Interviewer: How does a small helical protein grip a surface that mixes hydroxyl groups, charges and hydrophobic side chains? That is the problem posed by this site on a MarR family transcriptional regulator from Leptospira.

The target sequence is: MISMKEKLSKQSIDAWAAGLKFYTLASSKIESDLTKMKAISLTWYDVLYSVYTKPKKRSRMSDIAQEIILSKSALTRSVDKLVAEGFLKRERSEEDAREFIIEITPSGIQALRDSWPIYEEGIREVCASKLTPKETSELLRIFRKLNQT

The starting minibinder, 94 residues long, is: SEEEIEELGVNFRRQSARNIEDIEFAIEDGDDSEQSARAILFGGEQSAVFARIIFERIAASGSSESSERIAAKVREISREVRAALARWERARRQ

Predicted starting complex, target first:
């Protein structure tokens, strides 16, 4: 039996659509800035940062996958390229030979540090500079609420 | 402005090309995981949203030869994204 649920309000739908539009344009602009400055891509940044924030700067592939939105193929290819560039190291897990452990290298950490000023300026341009401090506070509160599981 | 619309068009083409490539790799690899499905569907939706934004900006600024050329390319690439998604959906069912 299909249950009849109350329709979403126009305001709720509009808020969702506005968020989608913001993310699409903001990420596109930041990616373009990184490309123009010959920094690492947003995808590489996200993968490296995901590993960087882990204990001992090591992560399972499955944990990286949980934190970022990439297909298995896209994650594997990104990691392959990052290993080839010397930004990551990959080895099979001692606990489970079917799983890889990923470690960020000193040059990978440096790639994050070199790219951050460009990314930071991008965030300022597309987001922070358009908001008052009060609006920034409220946005953070709202997103934390939405991101709770 | 025409410059903003052109930049959006360049960015749309780049992002959509990456989305199509990811879809094609998933098909080639036989990847039917929830992780990959989520990422592929997100990329497809993102491409559709981006195309809509470009068409809205063109409509707001009035048409020109350059904006019509950009619109035509956006329509072409949007069809390619949809075709890739359709191929991926068929591959998943097998």
């Amino acid at each position: 039996m299909i249950s009849m649920k109350e329709k979403l309000s126009k305001q709720s739908i509009d808020a969702w659509a506005a968020g989608l539009k913001f993310y699409t344009l903001a990420s596109s602009k930041i990616e373009s800035d990184l490309t123009k400055m010959k920094a690492i891509s947003l995808t590489w940044y996200d993968v490296l940062y995901s590993v960087y924030t882990k204990p001992k700067k090591r992560s399972r592939m499955s944990d990286i996958a949980q934190e970022i939105i990439l297909s298995k193929s896209a994650l594997t290819r990104s990691v392959d390229k990052l290993v080839a560039e010397g930004f990551l190291k990959r080895e099979r897990s001692e606990e489970d030979a079917r799983e890889f452990i990923i470690e960020i290298t000193p040059s990978g950490i440096q790639a994050l540090r070199d790219s951050w000023p460009i990314y930071e300026e991008g965030i300022r341009e597309v987001c922070a500079s358009k908001l008052t401090p009060k609006e920034t506070s409220e946005l953070l509160r709202i997103f934390r609420k939405l991101n709770q599981t | 402005s025409e410059e903003e619309i052109e930049e959006l068009g360049v960015n749309f083409r780049r992002q959509s090309a990456r989305n199509i490539e990811d879809i094609e790799f998933a098909i080639e690899d036989g990847d039917d995981s929830e992780q990959s499905a989520r990422a592929i569907l997100f990329g497809g939706e993102q491409s559709a949203v981006f195309a809509r934004i470009i068409f809205e900006r063109i409509a707001a600024s009035g048409s020109s030869e350059s904006s019509e050329r950009i619109a035509a390319k956006v329509r072409e690439i949007s069809r390619e994204v949809r075709a890739a998604l359709a191929r991926w959906e068929r591959a998943r069912r097998q």

Designer: Every structure and every effect on binding here is computed, with nothing measured. Each design is compared with the best so far, the incumbent.

Interviewer: Does the binder gain or lose affinity with Asp31Tyr?

Designer: It is predicted to lose a great deal, so the starting design stays. Asp31, in the binder loop between helices 1 and 2, rests against the target's Lys72. With tyrosine there is no reliable placement of the binder, and so no new contacts to read. Perhaps this loop needs a small or acidic side chain.

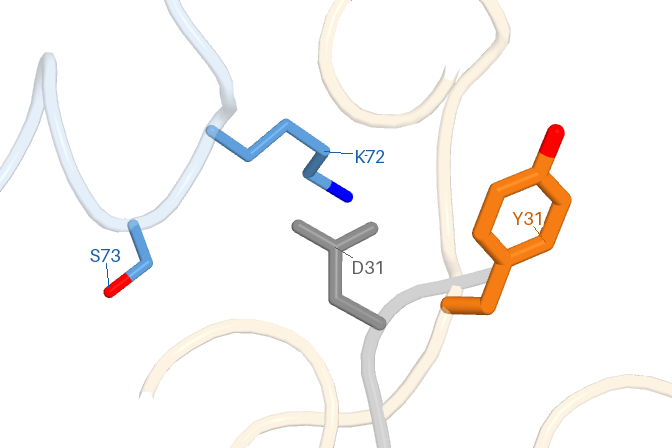
Asp31Tyr is laid onto the earlier pose near target Lys72 and Ser73, with the old side chain gray, the new one orange and target residues blue. Each close-up shows one of several predicted models, with close polar atoms joined by dashes; the text counts only contacts that most of the models share.

Interviewer: Does Asp29Thr improve complementarity?

Designer: No, predicted binding worsens, and the swap is dropped. Asp29 on binder helix 1 hydrogen-bonds to target Ser73, whereas threonine finds no lasting partner. New polar contacts form elsewhere, but packing against target Ile69 and Arg77 is lost. A short, neutral hydroxyl seems a poor substitute for the carboxylate.

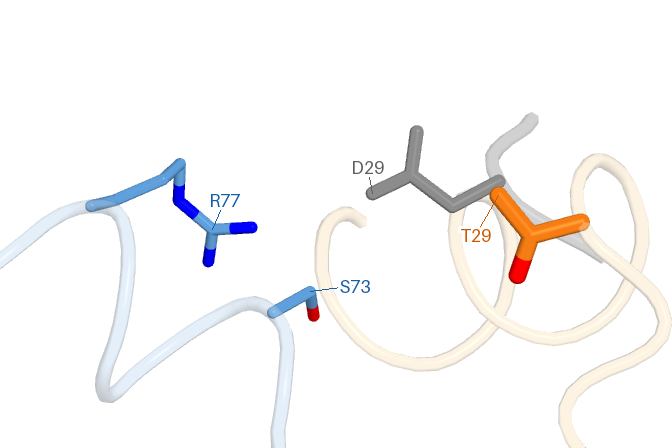
Asp29Thr is shown with target Ser73 and Arg77.

Interviewer: Is the Phe50His design a stronger or weaker binder than the incumbent?

Designer: Neither, it is predicted to be about on par, so Phe50 stays. From binder helix 2, phenylalanine lies against target Thr24 and Ser28, while histidine keeps only Thr24. A smaller, more polar ring appears tolerable here.

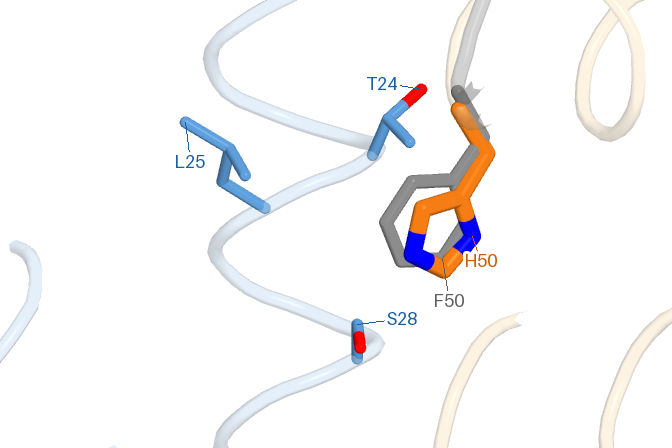
Phe50His is shown with target Thr24, Leu25 and Ser28.

Interviewer: Up, down or flat: how does Arg14Lys affect binding?

Designer: Flat in the prediction, and it is not kept. Arg14 on binder helix 1 only grazes target Ser32, and lysine makes no persistent contact. The charge is conserved, and there is probably little to lose.

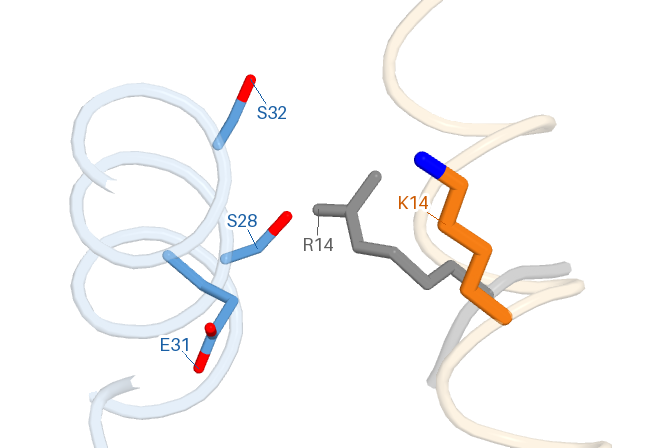
Arg14Lys is shown with target Ser28, Glu31 and Ser32.

Interviewer: Tell me whether Phe25Asp with Ile40Phe gains or loses affinity.

Designer: It gains predicted affinity and becomes the incumbent, so both swaps carry forward. On binder helix 1, Phe25 leans against target Arg77; aspartate keeps that contact and adds a salt bridge. On helix 2, Ile40 has no stable target contact, but the larger phenylalanine reaches target Ser71. Charge pairing and added packing are both plausible contributors, and this design cannot separate them.

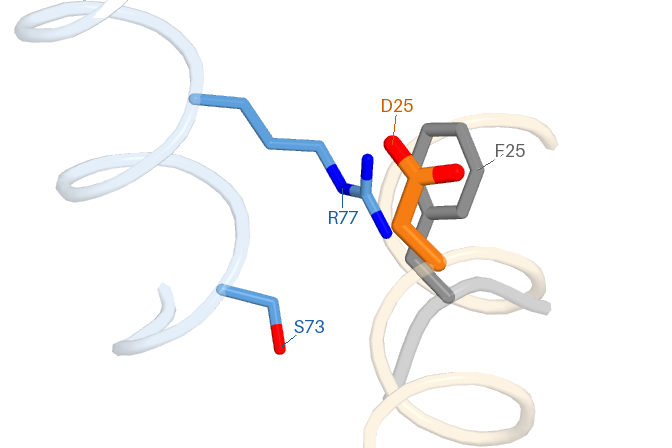
Phe25Asp is shown with target Ser73 and Arg77.

Interviewer: Does Val49Ala with Glu76Arg improve the fit?

Designer: No, modelled binding is about unchanged, and neither is kept. Val49 on binder helix 2 touches target Leu20 and Thr24. Alanine retains only Leu20, though the binder's Gln46 now meets Thr24. Position 76, on binder helix 3, has no steady partner on the target with either charge.

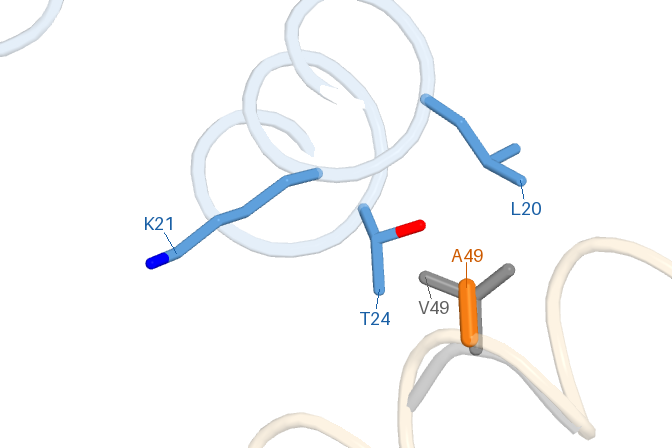
Val49Ala is shown with target Leu20, Lys21 and Thr24.

Interviewer: Is Asp31Lys with Val49Met stronger or weaker than the incumbent?

Designer: Far weaker by prediction, so both are discarded. In the incumbent, the binder's Asp31 hydrogen-bonds to both the backbone and side chain of target Ser73. The variant has no trustworthy bound arrangement. Lysine cannot accept hydrogen bonds as aspartate does, which may matter, but methionine could also crowd target Leu20 and Thr24.

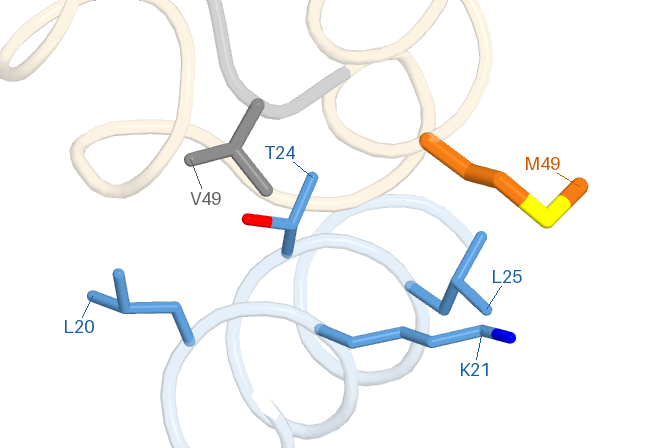
Val49Met is laid onto the earlier pose near target Leu20, Lys21, Thr24 and Leu25.

Interviewer: Up, down or flat for Asn11Thr with Asp29Ser?

Designer: Sharply down in the prediction, and the incumbent stands. On binder helix 1, position 11 trades a hydrogen bond to target Ser28 for simple packing. Ser29 loses both the hydrogen bond to target Ser73 and the salt bridge that Asp29 makes with target Arg77 in the incumbent. The binder's Asp31 also lets go of the Ser73 backbone. That suggests a polar network coming apart, although either swap may contribute.

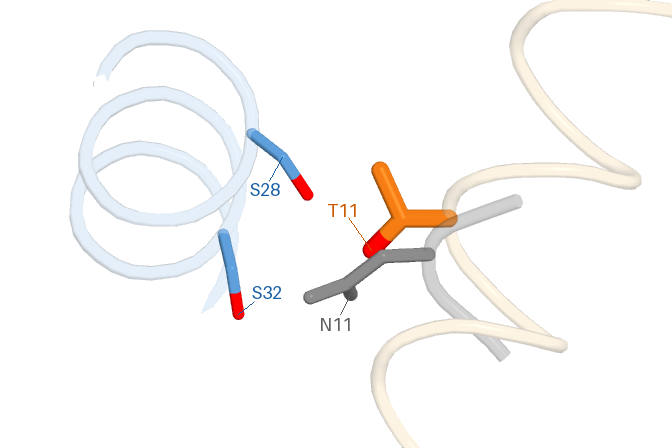
Asn11Thr is shown with target Ser28 and Ser32.

Interviewer: Does Asp25Lys with Glu76Arg gain or lose affinity?

Designer: It loses predicted affinity and is set aside. The binder's Lys25 merely brushes target Ser73 and Arg77, and the salt bridge is gone. Binder Asp29 loses both its partners, and Asp31 its backbone hydrogen bond. Arg76 again makes no lasting contact, so a positive charge facing Arg77 is the likelier cause, though it is not tested alone.

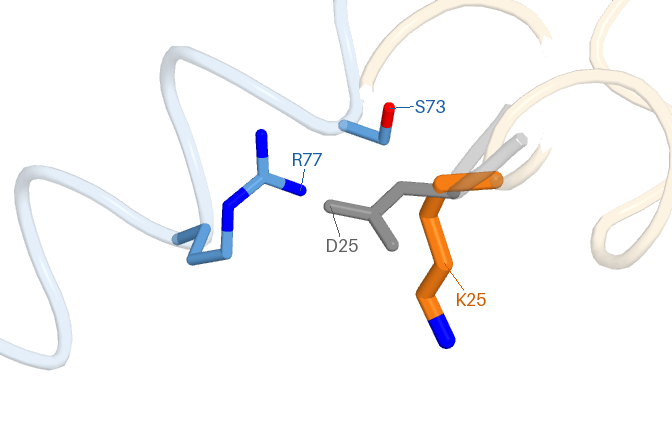
Asp25Lys is shown with target Ser73 and Arg77.

Interviewer: Does Asp31Gln with Gln46Ile improve complementarity?

Designer: No, computed binding worsens greatly, and neither is kept. The swaps replace the binder's loop aspartate, bonded to target Ser73, and its helix 2 glutamine, which rests on target Tyr23. The resulting complex is too uncertain for contacts to explain the loss. Still, tyrosine, lysine and glutamine at binder position 31 all accompany large losses, consistent with a need for a short acid.

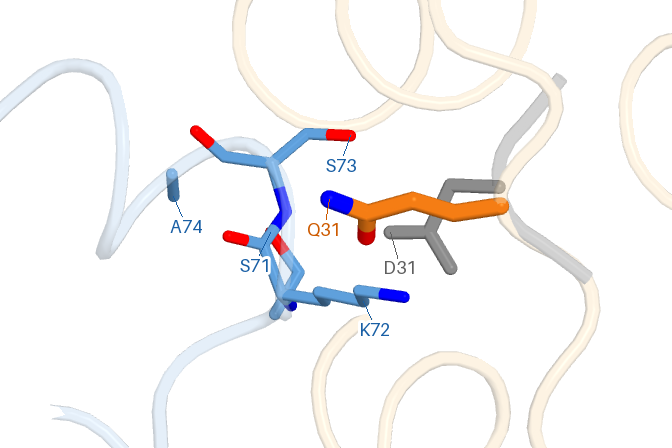
Asp31Gln is laid onto the earlier pose near target Ser71, Lys72, Ser73 and Ala74.

Interviewer: Is Glu28Trp stronger or weaker than the incumbent?

Designer: Neither, its expected binding is about level, so Glu28 stays. This glutamate on binder helix 1 forms a salt bridge with target Arg77, which tryptophan only skims. The bridge may be dispensable because the binder's Asp25 and Asp29 already pair with that arginine. Elsewhere, binder Arg18 gains contact with target Glu31.

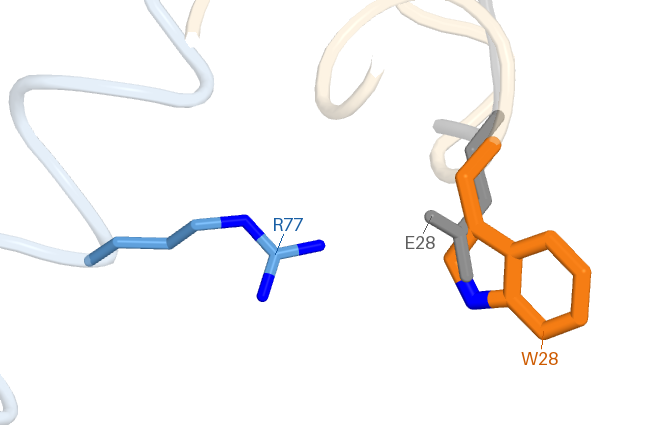
Glu28Trp is shown with target Arg77.

Interviewer: Up, down or flat for Glu7Arg with Asp25Ser?

Designer: Down, as computed, so both are dropped. On binder helix 1, Arg7 forfeits the glutamate's salt bridge to target Lys36, and Ser25 offers target Arg77 a hydrogen bond in place of a salt bridge. Binder Asp29 and Asp31 lose the same bonds as with Lys25, hinting that Asp25 helps hold its neighbours in place. With two charge pairs removed together, neither swap takes sole blame.

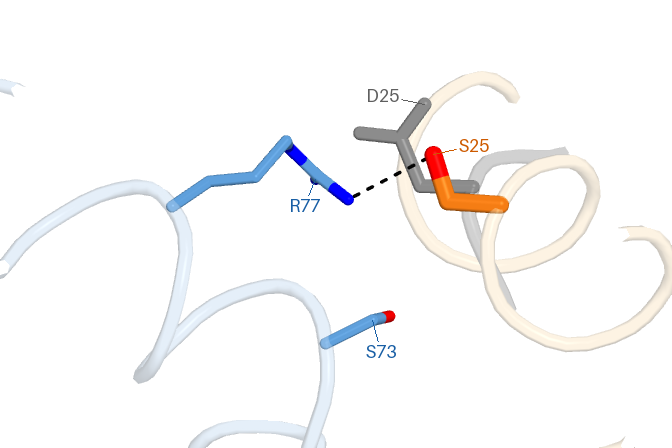
Asp25Ser is shown with target Ser73 and Arg77.

Interviewer: Does Asp29Ser with Phe40Ser gain or lose affinity?

Designer: It is predicted to lose heavily, and the incumbent remains. The binder gives up the carboxylate that engages target Ser73 and Arg77, along with the ring against target Ser71. No dependable pose emerges, so what the serines do is unknown. The loss fits the other replacements of Asp29 without isolating it.

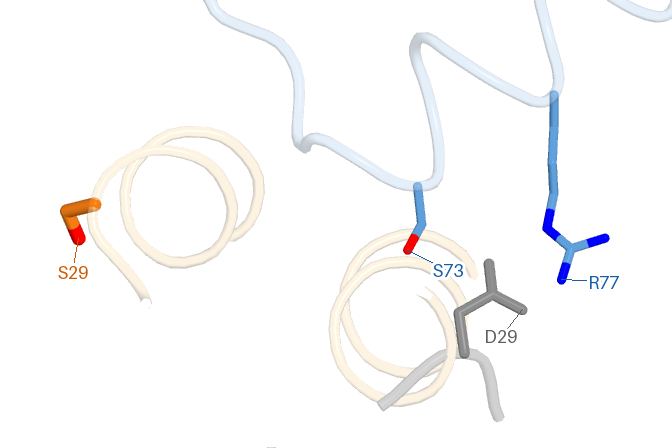
Asp29Ser is laid onto the earlier pose near target Ser73 and Arg77.

Interviewer: Does Val49Ala alone improve the fit?

Designer: No, predicted binding is essentially unchanged, and valine stays. The binder's alanine again keeps target Leu20 and loses Thr24. That contact seems to matter little, perhaps because binder Phe50 and Ile53 also cover Thr24.

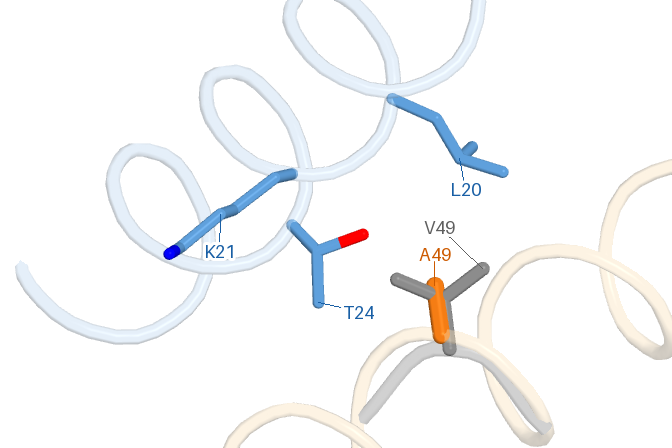
Val49Ala is shown with target Leu20, Lys21 and Thr24.

Interviewer: Is Gln46Arg stronger or weaker than the incumbent?

Designer: Stronger by prediction, and it becomes the incumbent. On binder helix 2, glutamine's packing against target Tyr23 gives way to a hydrogen bond from arginine to target Ser27. The longer side chain, tipped with hydrogen-bond donors, plausibly reaches a hydroxyl that glutamine does not.

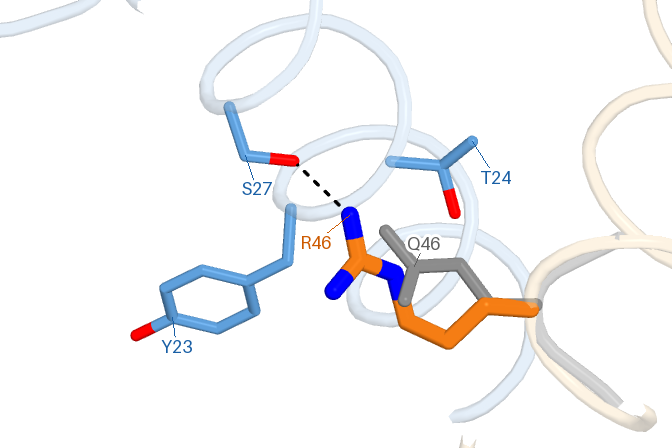
Gln46Arg is shown with target Tyr23, Thr24 and Ser27.

Interviewer: Which design is best overall?

Designer: The one carrying Phe25Asp, Ile40Phe and Gln46Arg. It is predicted to bind better than the start, with a confidently modelled interface.

Its sequence is: SEEEIEELGVNFRRQSARNIEDIEDAIEDGDDSEQSARAFLFGGERSAVFARIIFERIAASGSSESSERIAAKVREISREVRAALARWERARRQ

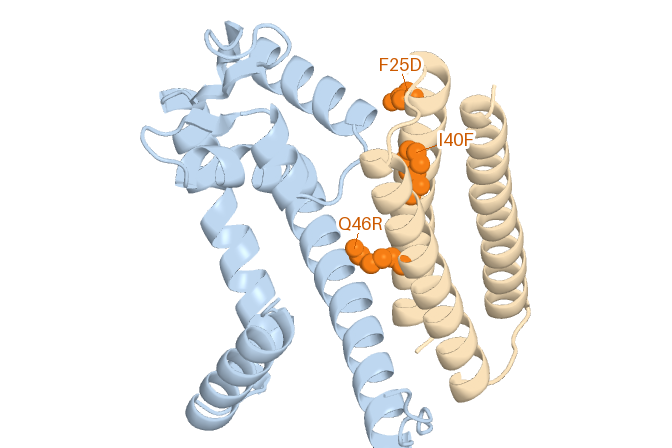
The final complex is shown with the target pale blue, the binder pale orange and side chains that differ from the start as orange spheres.

Interviewer: What does this target want from a binder?

Designer: The predictions favor an acidic cluster, aspartates at binder positions 25, 29 and 31, facing target Ser73 and Arg77. On helix 2 they favor arginine at 46, donating a hydrogen bond to target Ser27, and phenylalanine at 40 against target Ser71, though its gain is seen only together with Asp25.

Around these, binder Ala39 and Phe42 cover target Ile69, and binder Val49, Phe50 and Ile53 form a nonpolar face around target Thr24. Binder Glu7 and Asn11 add polar links to target Lys36 and Ser28. Binder positions 14, 28, 49 and 50 tolerate the single swaps tried, without clear gain. The predictions argue against putting positive charge into the acidic cluster, trading its aspartates for small hydroxyl side chains, or placing bulkier, nonacidic residues at position 31.